The target was a TfoX/Sxy family protein from Betaproteobacteria.

Target sequence: MTFVHGLRVRGMFSGYGIFQEDCMFALIIADQLYFKADATTRIAFEAKGLHPFTYAARGKLVEVQYFEAPPEVFDEIDAMRLWVNKALLAAIGARKPKKASLDLTPH

Starting nanobody, numbered sequentially along its chain: QVQLVESGGGLVQAGGSLRLSCAASGAFFSLINITWFRQAPGKEREFVAAVKGVGGSTTYLPSVKGRFTISRDNAKNTVYLQMSSLKPEDTAVYYCGGSFVGASRYGGRIAYWGQGTQVTVSS

This is the structural model for those sequences.
């Protein structure tokens, strides 16, 4: 699939961002994989007991729309493909209407 | 499905060199950590070297550090193990194994294995 050929990794903040073309859809922080979610796909992560990445900024806890990867993605390529596709769709939608509030910008 | 195929093994005299290749087919190679293992007859499988897909960091078994170099070429979906100053003790079947980035939090399981390539170092 085309997303395999377009994947790029950039060093960021305290980890790495995973991009297809210029669209970041995943994060790696402390050797943990997180997938971009939207309001719809968030339900699927929560149903599995998966949590969003959270960080402190300017005295506030900021919950970002990147959730822990489901464990099955690490053993099953079809699961990885499914959840990567969900993340890509969420990331594309988020770039149009609003920007992420996460302070993970590349130079 | 990710498939891993090793090549480059053979017979070499002590002090010689070989380069092993681990070629991957399938998706997501850049997210896959590749680890080389070896197993001599009658012994347990032993870690040799690893390279992470993200960040590219490497680790080595102490007894091969300085003699072996692991590298990856994501454009060719291939990881190499350059072996130099080979000793009879390096004789083994060499395997490459693959695991996705992040798997370590779930037991660090190698999800994909190659068939192995024989390396024989004669004295």

All structures and binding effects here were computed rather than measured, and may be mistaken.

The takeaway for A27→D/R105→K was that predicted binding improved. In the binder's CDR1, A27 had only grazed the target, whereas D27 packed against target V4 and formed a salt bridge with R81. In CDR3, K105 kept arginine's packing on target Q32 but traded the hydrogen bond there for a salt bridge with E68. Either new charge pair could have helped, and this variant became the working design.

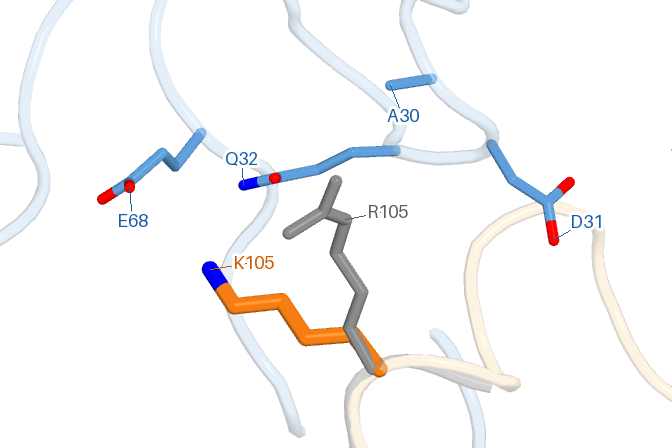
R105→K is shown near target Q32 and E68, with the old side chain gray, the new one orange and target residues blue. The close-ups each come from a single predicted structure, whose polar contacts are dashed; the description keeps to bonds found in a majority of the models.

The reading on L31→K/F100→W was a probable large loss in affinity. Binder L31 had rested on target L7 and I18, and binder F100 on target F74, I77 and M80. The variant could not be placed reliably and was discarded. A charge in one hydrophobic patch and a larger ring in the other were both plausible causes.

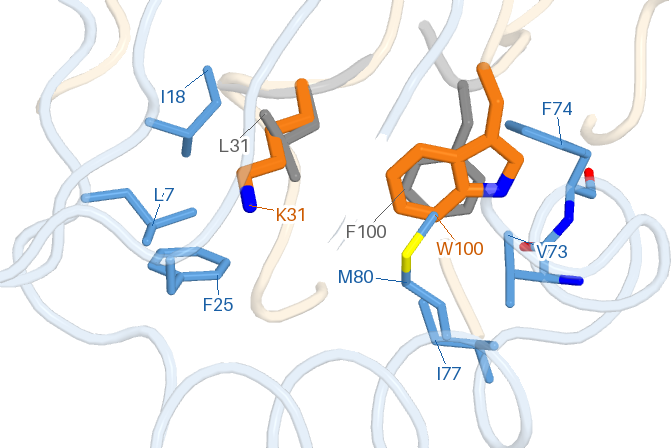
L31→K/F100→W is laid onto the earlier pose, beside target L7, I18, F74, I77 and M80.

By the model's reckoning, D27→F/A103→W bound far more weakly than the working design. No dependable bound structure emerged. Phenylalanine could not preserve the salt bridge to target R81, and tryptophan may have been too bulky where the binder's small A103 had met target F74.

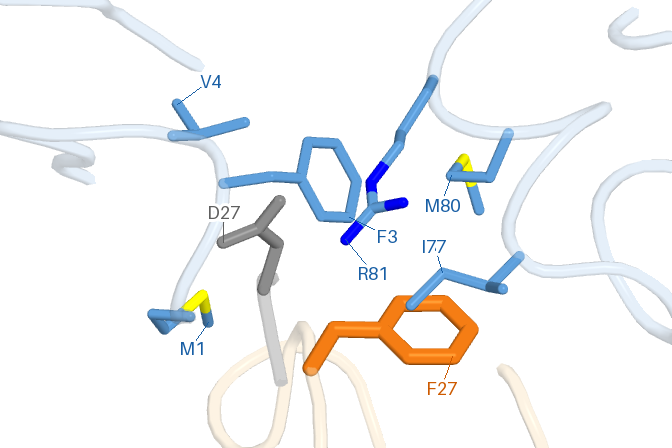
D27→F is shown with target F3, V4, I77 and R81.

Once Y106→W/A111→K was introduced, predicted binding became neither tighter nor weaker. Binder W106 retained tyrosine's packing on target P71 and F74 and also reached L50. Binder K111 settled against target D75, which alanine had only brushed, while binder V2 lost its contact with target I77. The larger side chains seemed tolerated, but neither was kept.

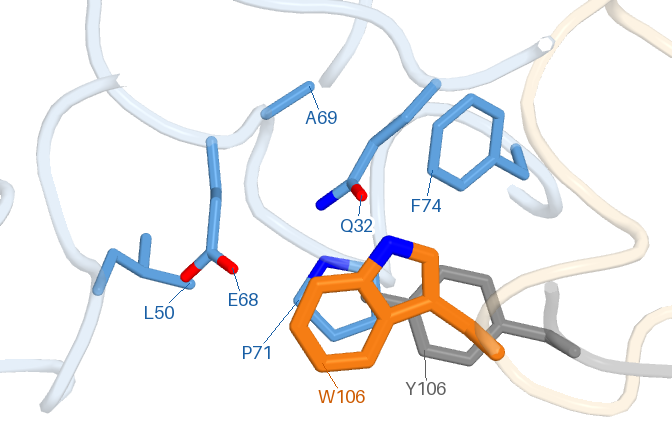
Y106→W is shown with target L50, P71 and F74.

For S30→E/S57→P/A103→L/K105→R, the takeaway was that predicted binding deteriorated. The contacts did not explain this. Binder E30 packed on target L7, which serine had grazed, L103 still met target F74, and R105 added a hydrogen bond to target Q32 while keeping the E68 salt bridge. Binder position 57 stayed off the interface, although nearby G55 gained a backbone hydrogen bond to target Y16. The variant was set aside.

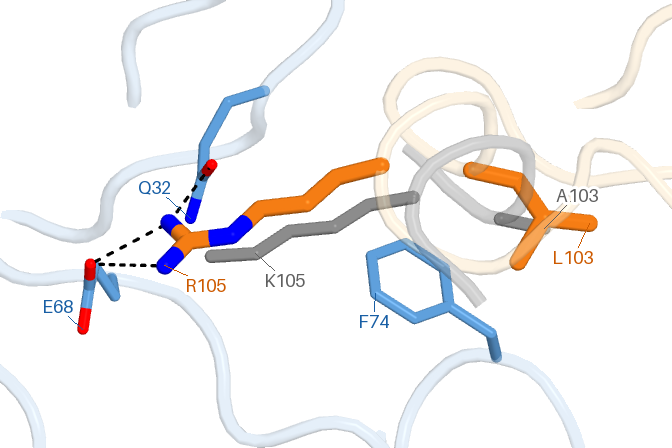
A103→L and K105→R appear with target Q32, E68 and F74.

G55→A/G102→T read as a large loss in computed affinity. Binder A55, like glycine before it, scarcely reached target Y16. Binder G102 had lain lightly against target D31, L33 and F74, whereas threonine packed on D31, and the salt bridge from binder K105 to target E68 disappeared. Glycine permits tight turns and close approaches, so replacing either one may have distorted a loop.

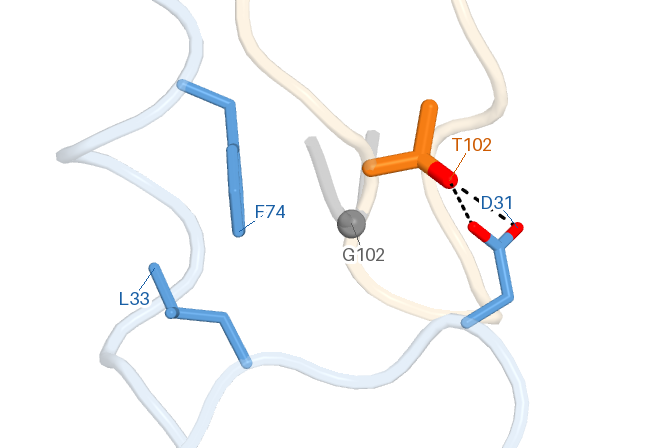
G102→T is shown with target D31, L33 and F74.

In the model's estimation, S30→E/K105→R bound about as well as the working design, which was retained. Binder E30 packed on target L7 and hydrogen-bonded to its backbone. Binder R105 exchanged the salt bridge with target E68 for a hydrogen bond to Q32, and binder F100 slipped off target I77. Since this pair was neutral, the earlier loss in the variant containing it probably involved S57→P, A103→L or both.

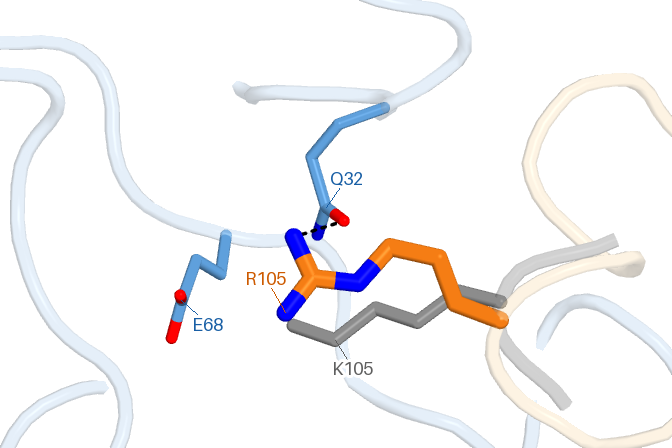
K105→R is shown with target Q32 and E68.

With F100→L/A103→K in place, the nanobody became a far weaker binder in the prediction. Its position on the target was uncertain. Leucine may have covered target F74, I77 and M80 less well than the aromatic ring had, while lysine brought a long, charged side chain to a site where a methyl group had touched F74.

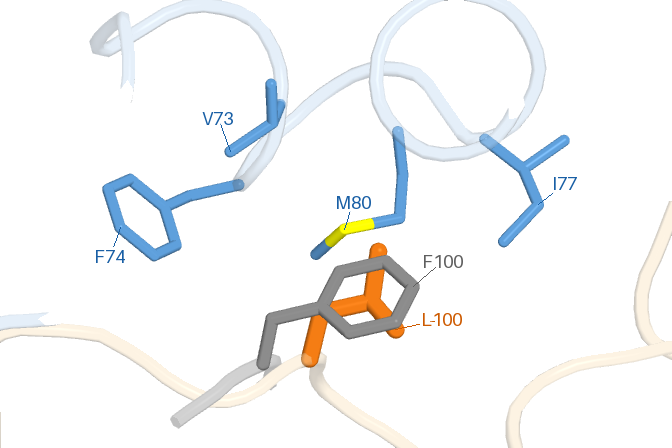
F100→L appears with target V73, F74, I77 and M80.

The takeaway for S30→E/Y106→I was that modelled binding improved. Binder E30 packed on target L7 more firmly than serine had, and I106 kept the contacts with target P71 and F74 while adding D75. Its CDR3 neighbours adjusted: S104 hydrogen-bonded to target Q32, K105 reached the backbone of target A69 and packed on F74, and A103 eased away from that ring. The smaller isoleucine may have let the loop resettle, though neither substitution was tested alone. Both entered the working design.

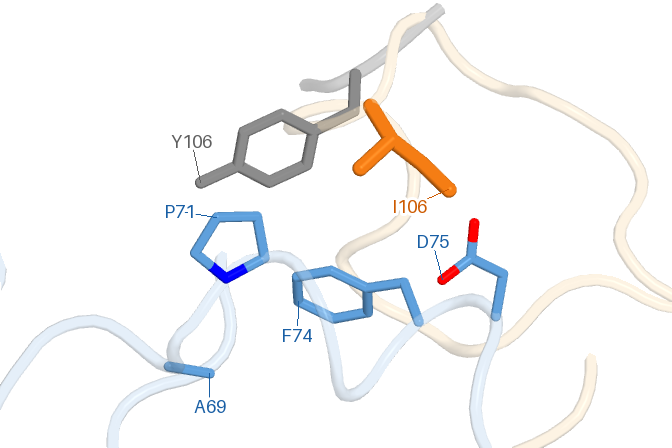
Y106→I is shown with target A69, P71, F74 and D75.

The reading on V101→E/A103→K/A111→E/Y112→K was a steep fall in expected affinity. No trustworthy complex was obtained. Binder V101 had packed on the target's hydrophobic I28, and binder A111 on its acidic D75, both unpromising partners for glutamate. The lysines replaced residues that had skimmed target F74 and the D75 to I77 stretch. Any of the new charges could have contributed.

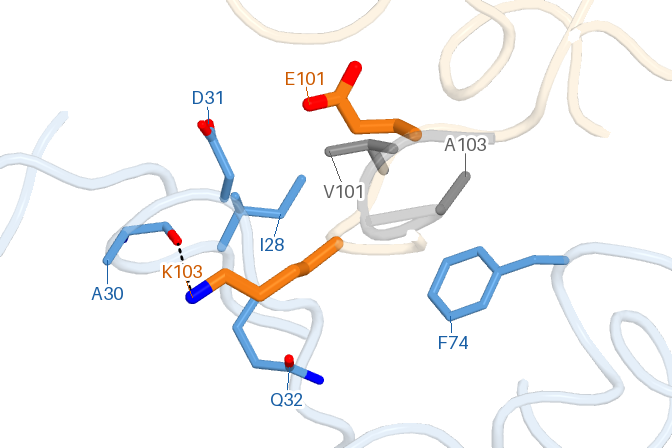
V101→E and A103→K appear with target I28, D31, Q32 and F74.

By the model's reckoning, V54→Y/G55→F/F100→M/I106→W was a much weaker binder than the working design. It had no well-defined placement. In CDR2, V54 had fitted against target V9, Y16 and I28, with binder G55 alongside, so two aromatic rings may have crowded that surface. The CDR3 substitutions also altered residues that had packed around target F74, leaving the cause unresolved.

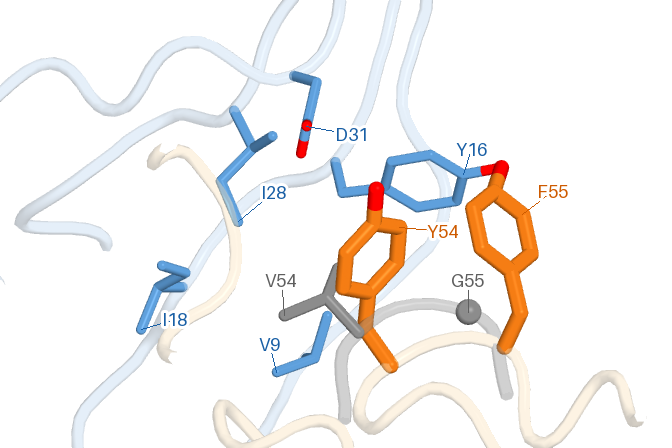
V54→Y and G55→F appear with target V9, Y16, I18 and I28.

Once I106→Y/G108→K was introduced, computed affinity stayed about the same. Binder G108 had made no lasting contact, but lysine packed on target D75 and formed a salt bridge with it. Tyrosine kept target P71 and F74 while giving up D75. Binder A103 and K105 regained packing on target F74 and Q32, respectively, but the hydrogen bonds from binder S104 and K105 were lost. The changes apparently cancelled, and the working design stood.

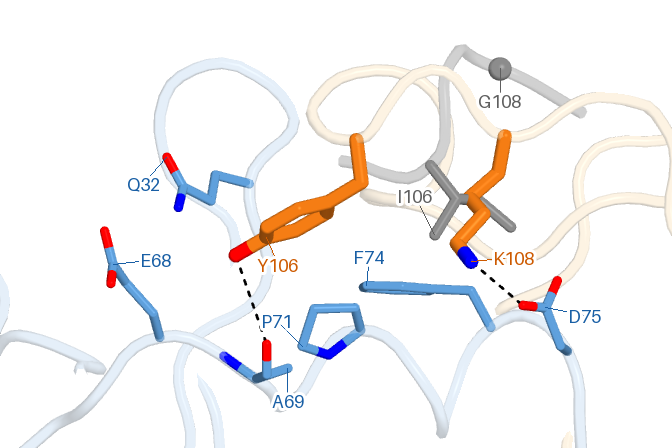
I106→Y/G108→K is shown with target P71, F74 and D75.

For G102→F/Y112→I, the takeaway was that predicted binding deteriorated sharply. The variant's contacts could not be assigned with confidence. Binder Y112 had only skirted target D75, E76 and I77, while binder G102 had sat close to target D31, L33 and F74. Together with the threonine variant, this suggested little room at position 102, although both tests included a second substitution.

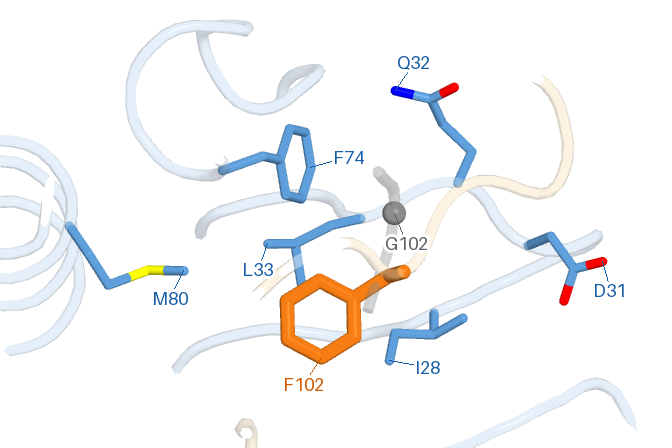
G102→F is shown with target I28, D31, L33 and F74.

A103→V/Y112→S read as a probable large drop in affinity. Valine turned alanine's light touch on target F74 into packing, and serine lost tyrosine's glancing contacts. Elsewhere, binder V2 and F100 both left target I77, and binder S104 lost its hydrogen bond to target Q32. The branched valine may have displaced CDR3, but an effect of serine could not be excluded.

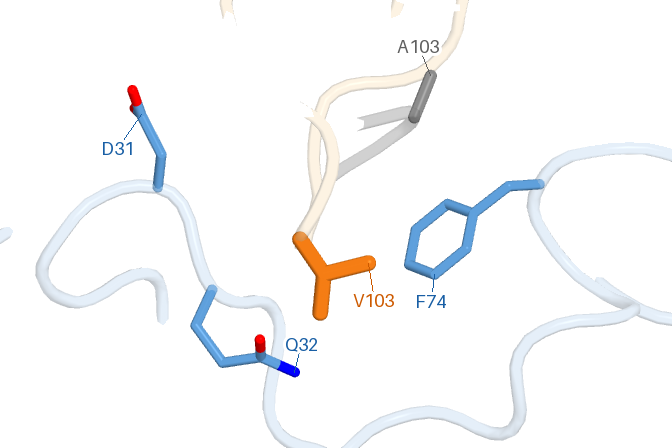
A103→V appears with target D31, Q32 and F74, with the old binder laid onto the new pose.

In the model's estimation, I32→M/I106→Y/G108→K/Y112→E bound more strongly than the working design. Where glycine had offered no steady contact, binder K108 formed a salt bridge with target D75, packed on F74 and D75, and hydrogen-bonded to the backbone of P71. Binder Y106 held target P71 and F74, binder A103 returned to F74, and binder I110 gained target D75 and E76. Binder S104 and K105 lost their hydrogen bonds, and K105 also left target F74.

Because I106→Y/G108→K alone had been neutral, the gain appeared to require I32→M, Y112→E or both. Neither new residue touched the target steadily, so their influence was presumably indirect. All four substitutions were carried forward.

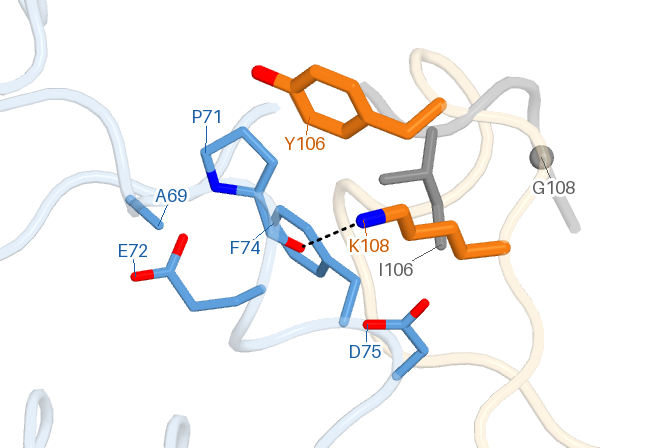
I106→Y and G108→K appear with target P71, E72, F74 and D75.

With Y106→K/I110→N introduced, the nanobody was predicted to bind far more weakly. Lysine lost the ring's packing on target P71 and F74, and asparagine exchanged packing on target D75 and E76 for a hydrogen bond to the F74 backbone. Binder R109 gained contact with target D75, but binder K108 lost its packing and its hydrogen bond. Hydrophobic bulk at one or both substituted positions had probably braced this part of CDR3.

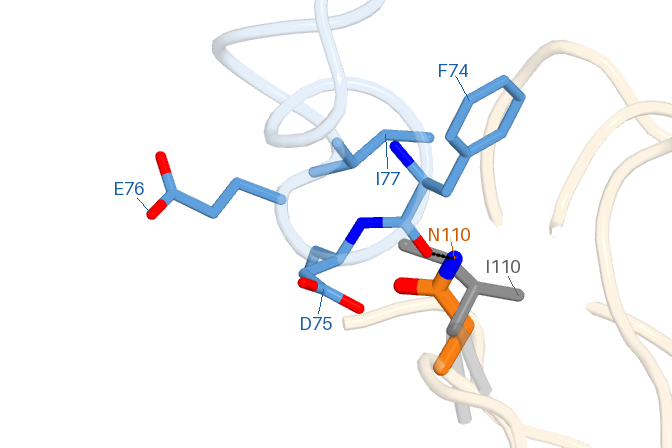
I110→N is shown with target F74, D75, E76 and I77.

The best design overall therefore carried A27→D/S30→E/I32→M/R105→K/G108→K/Y112→E. It had a confidently modelled interface and was predicted to bind far better than the starting nanobody.

Final sequence: QVQLVESGGGLVQAGGSLRLSCAASGDFFELMNITWFRQAPGKEREFVAAVKGVGGSTTYLPSVKGRFTISRDNAKNTVYLQMSSLKPEDTAVYYCGGSFVGASKYGKRIAEWGQGTQVTVSS

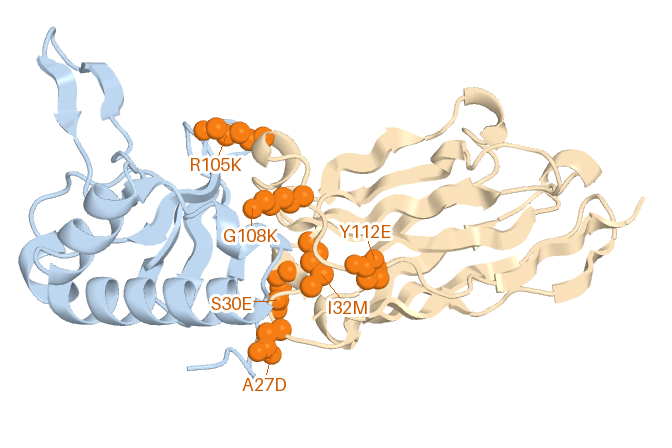
The final complex is shown with the target pale blue, the binder pale orange and side chains that differ from the start as orange spheres.

Against this target, the predictions favored a hydrophobic interface built from all three binder loops. In CDR1, F28 covered target I77, M80, R81 and V84, and L31 met target L7 and I18. The compact V54 of CDR2 lay on the target's strands, sharing I28 with binder V101. In CDR3, F100, A103 and Y106 gathered around target F74, and position 106 also accepted isoleucine or, in one setting, tryptophan. Complementary charges accompanied this packing, with binder D27 paired to target R81, binder K52 to target D31, and binder K108 to target D75, where the binder's I110 also packed.

The predictions disfavored variants that replaced binder F100, enlarged G55, G102 or A103, or put charged or polar side chains in place of L31, V101, Y106 or I110. Those substitutions always came with others, so each warning remained an inference. Taken together, the modelled results favored keeping the hydrophobic contacts, leaving the small loop residues small, and adding charge where the target offered an opposite one.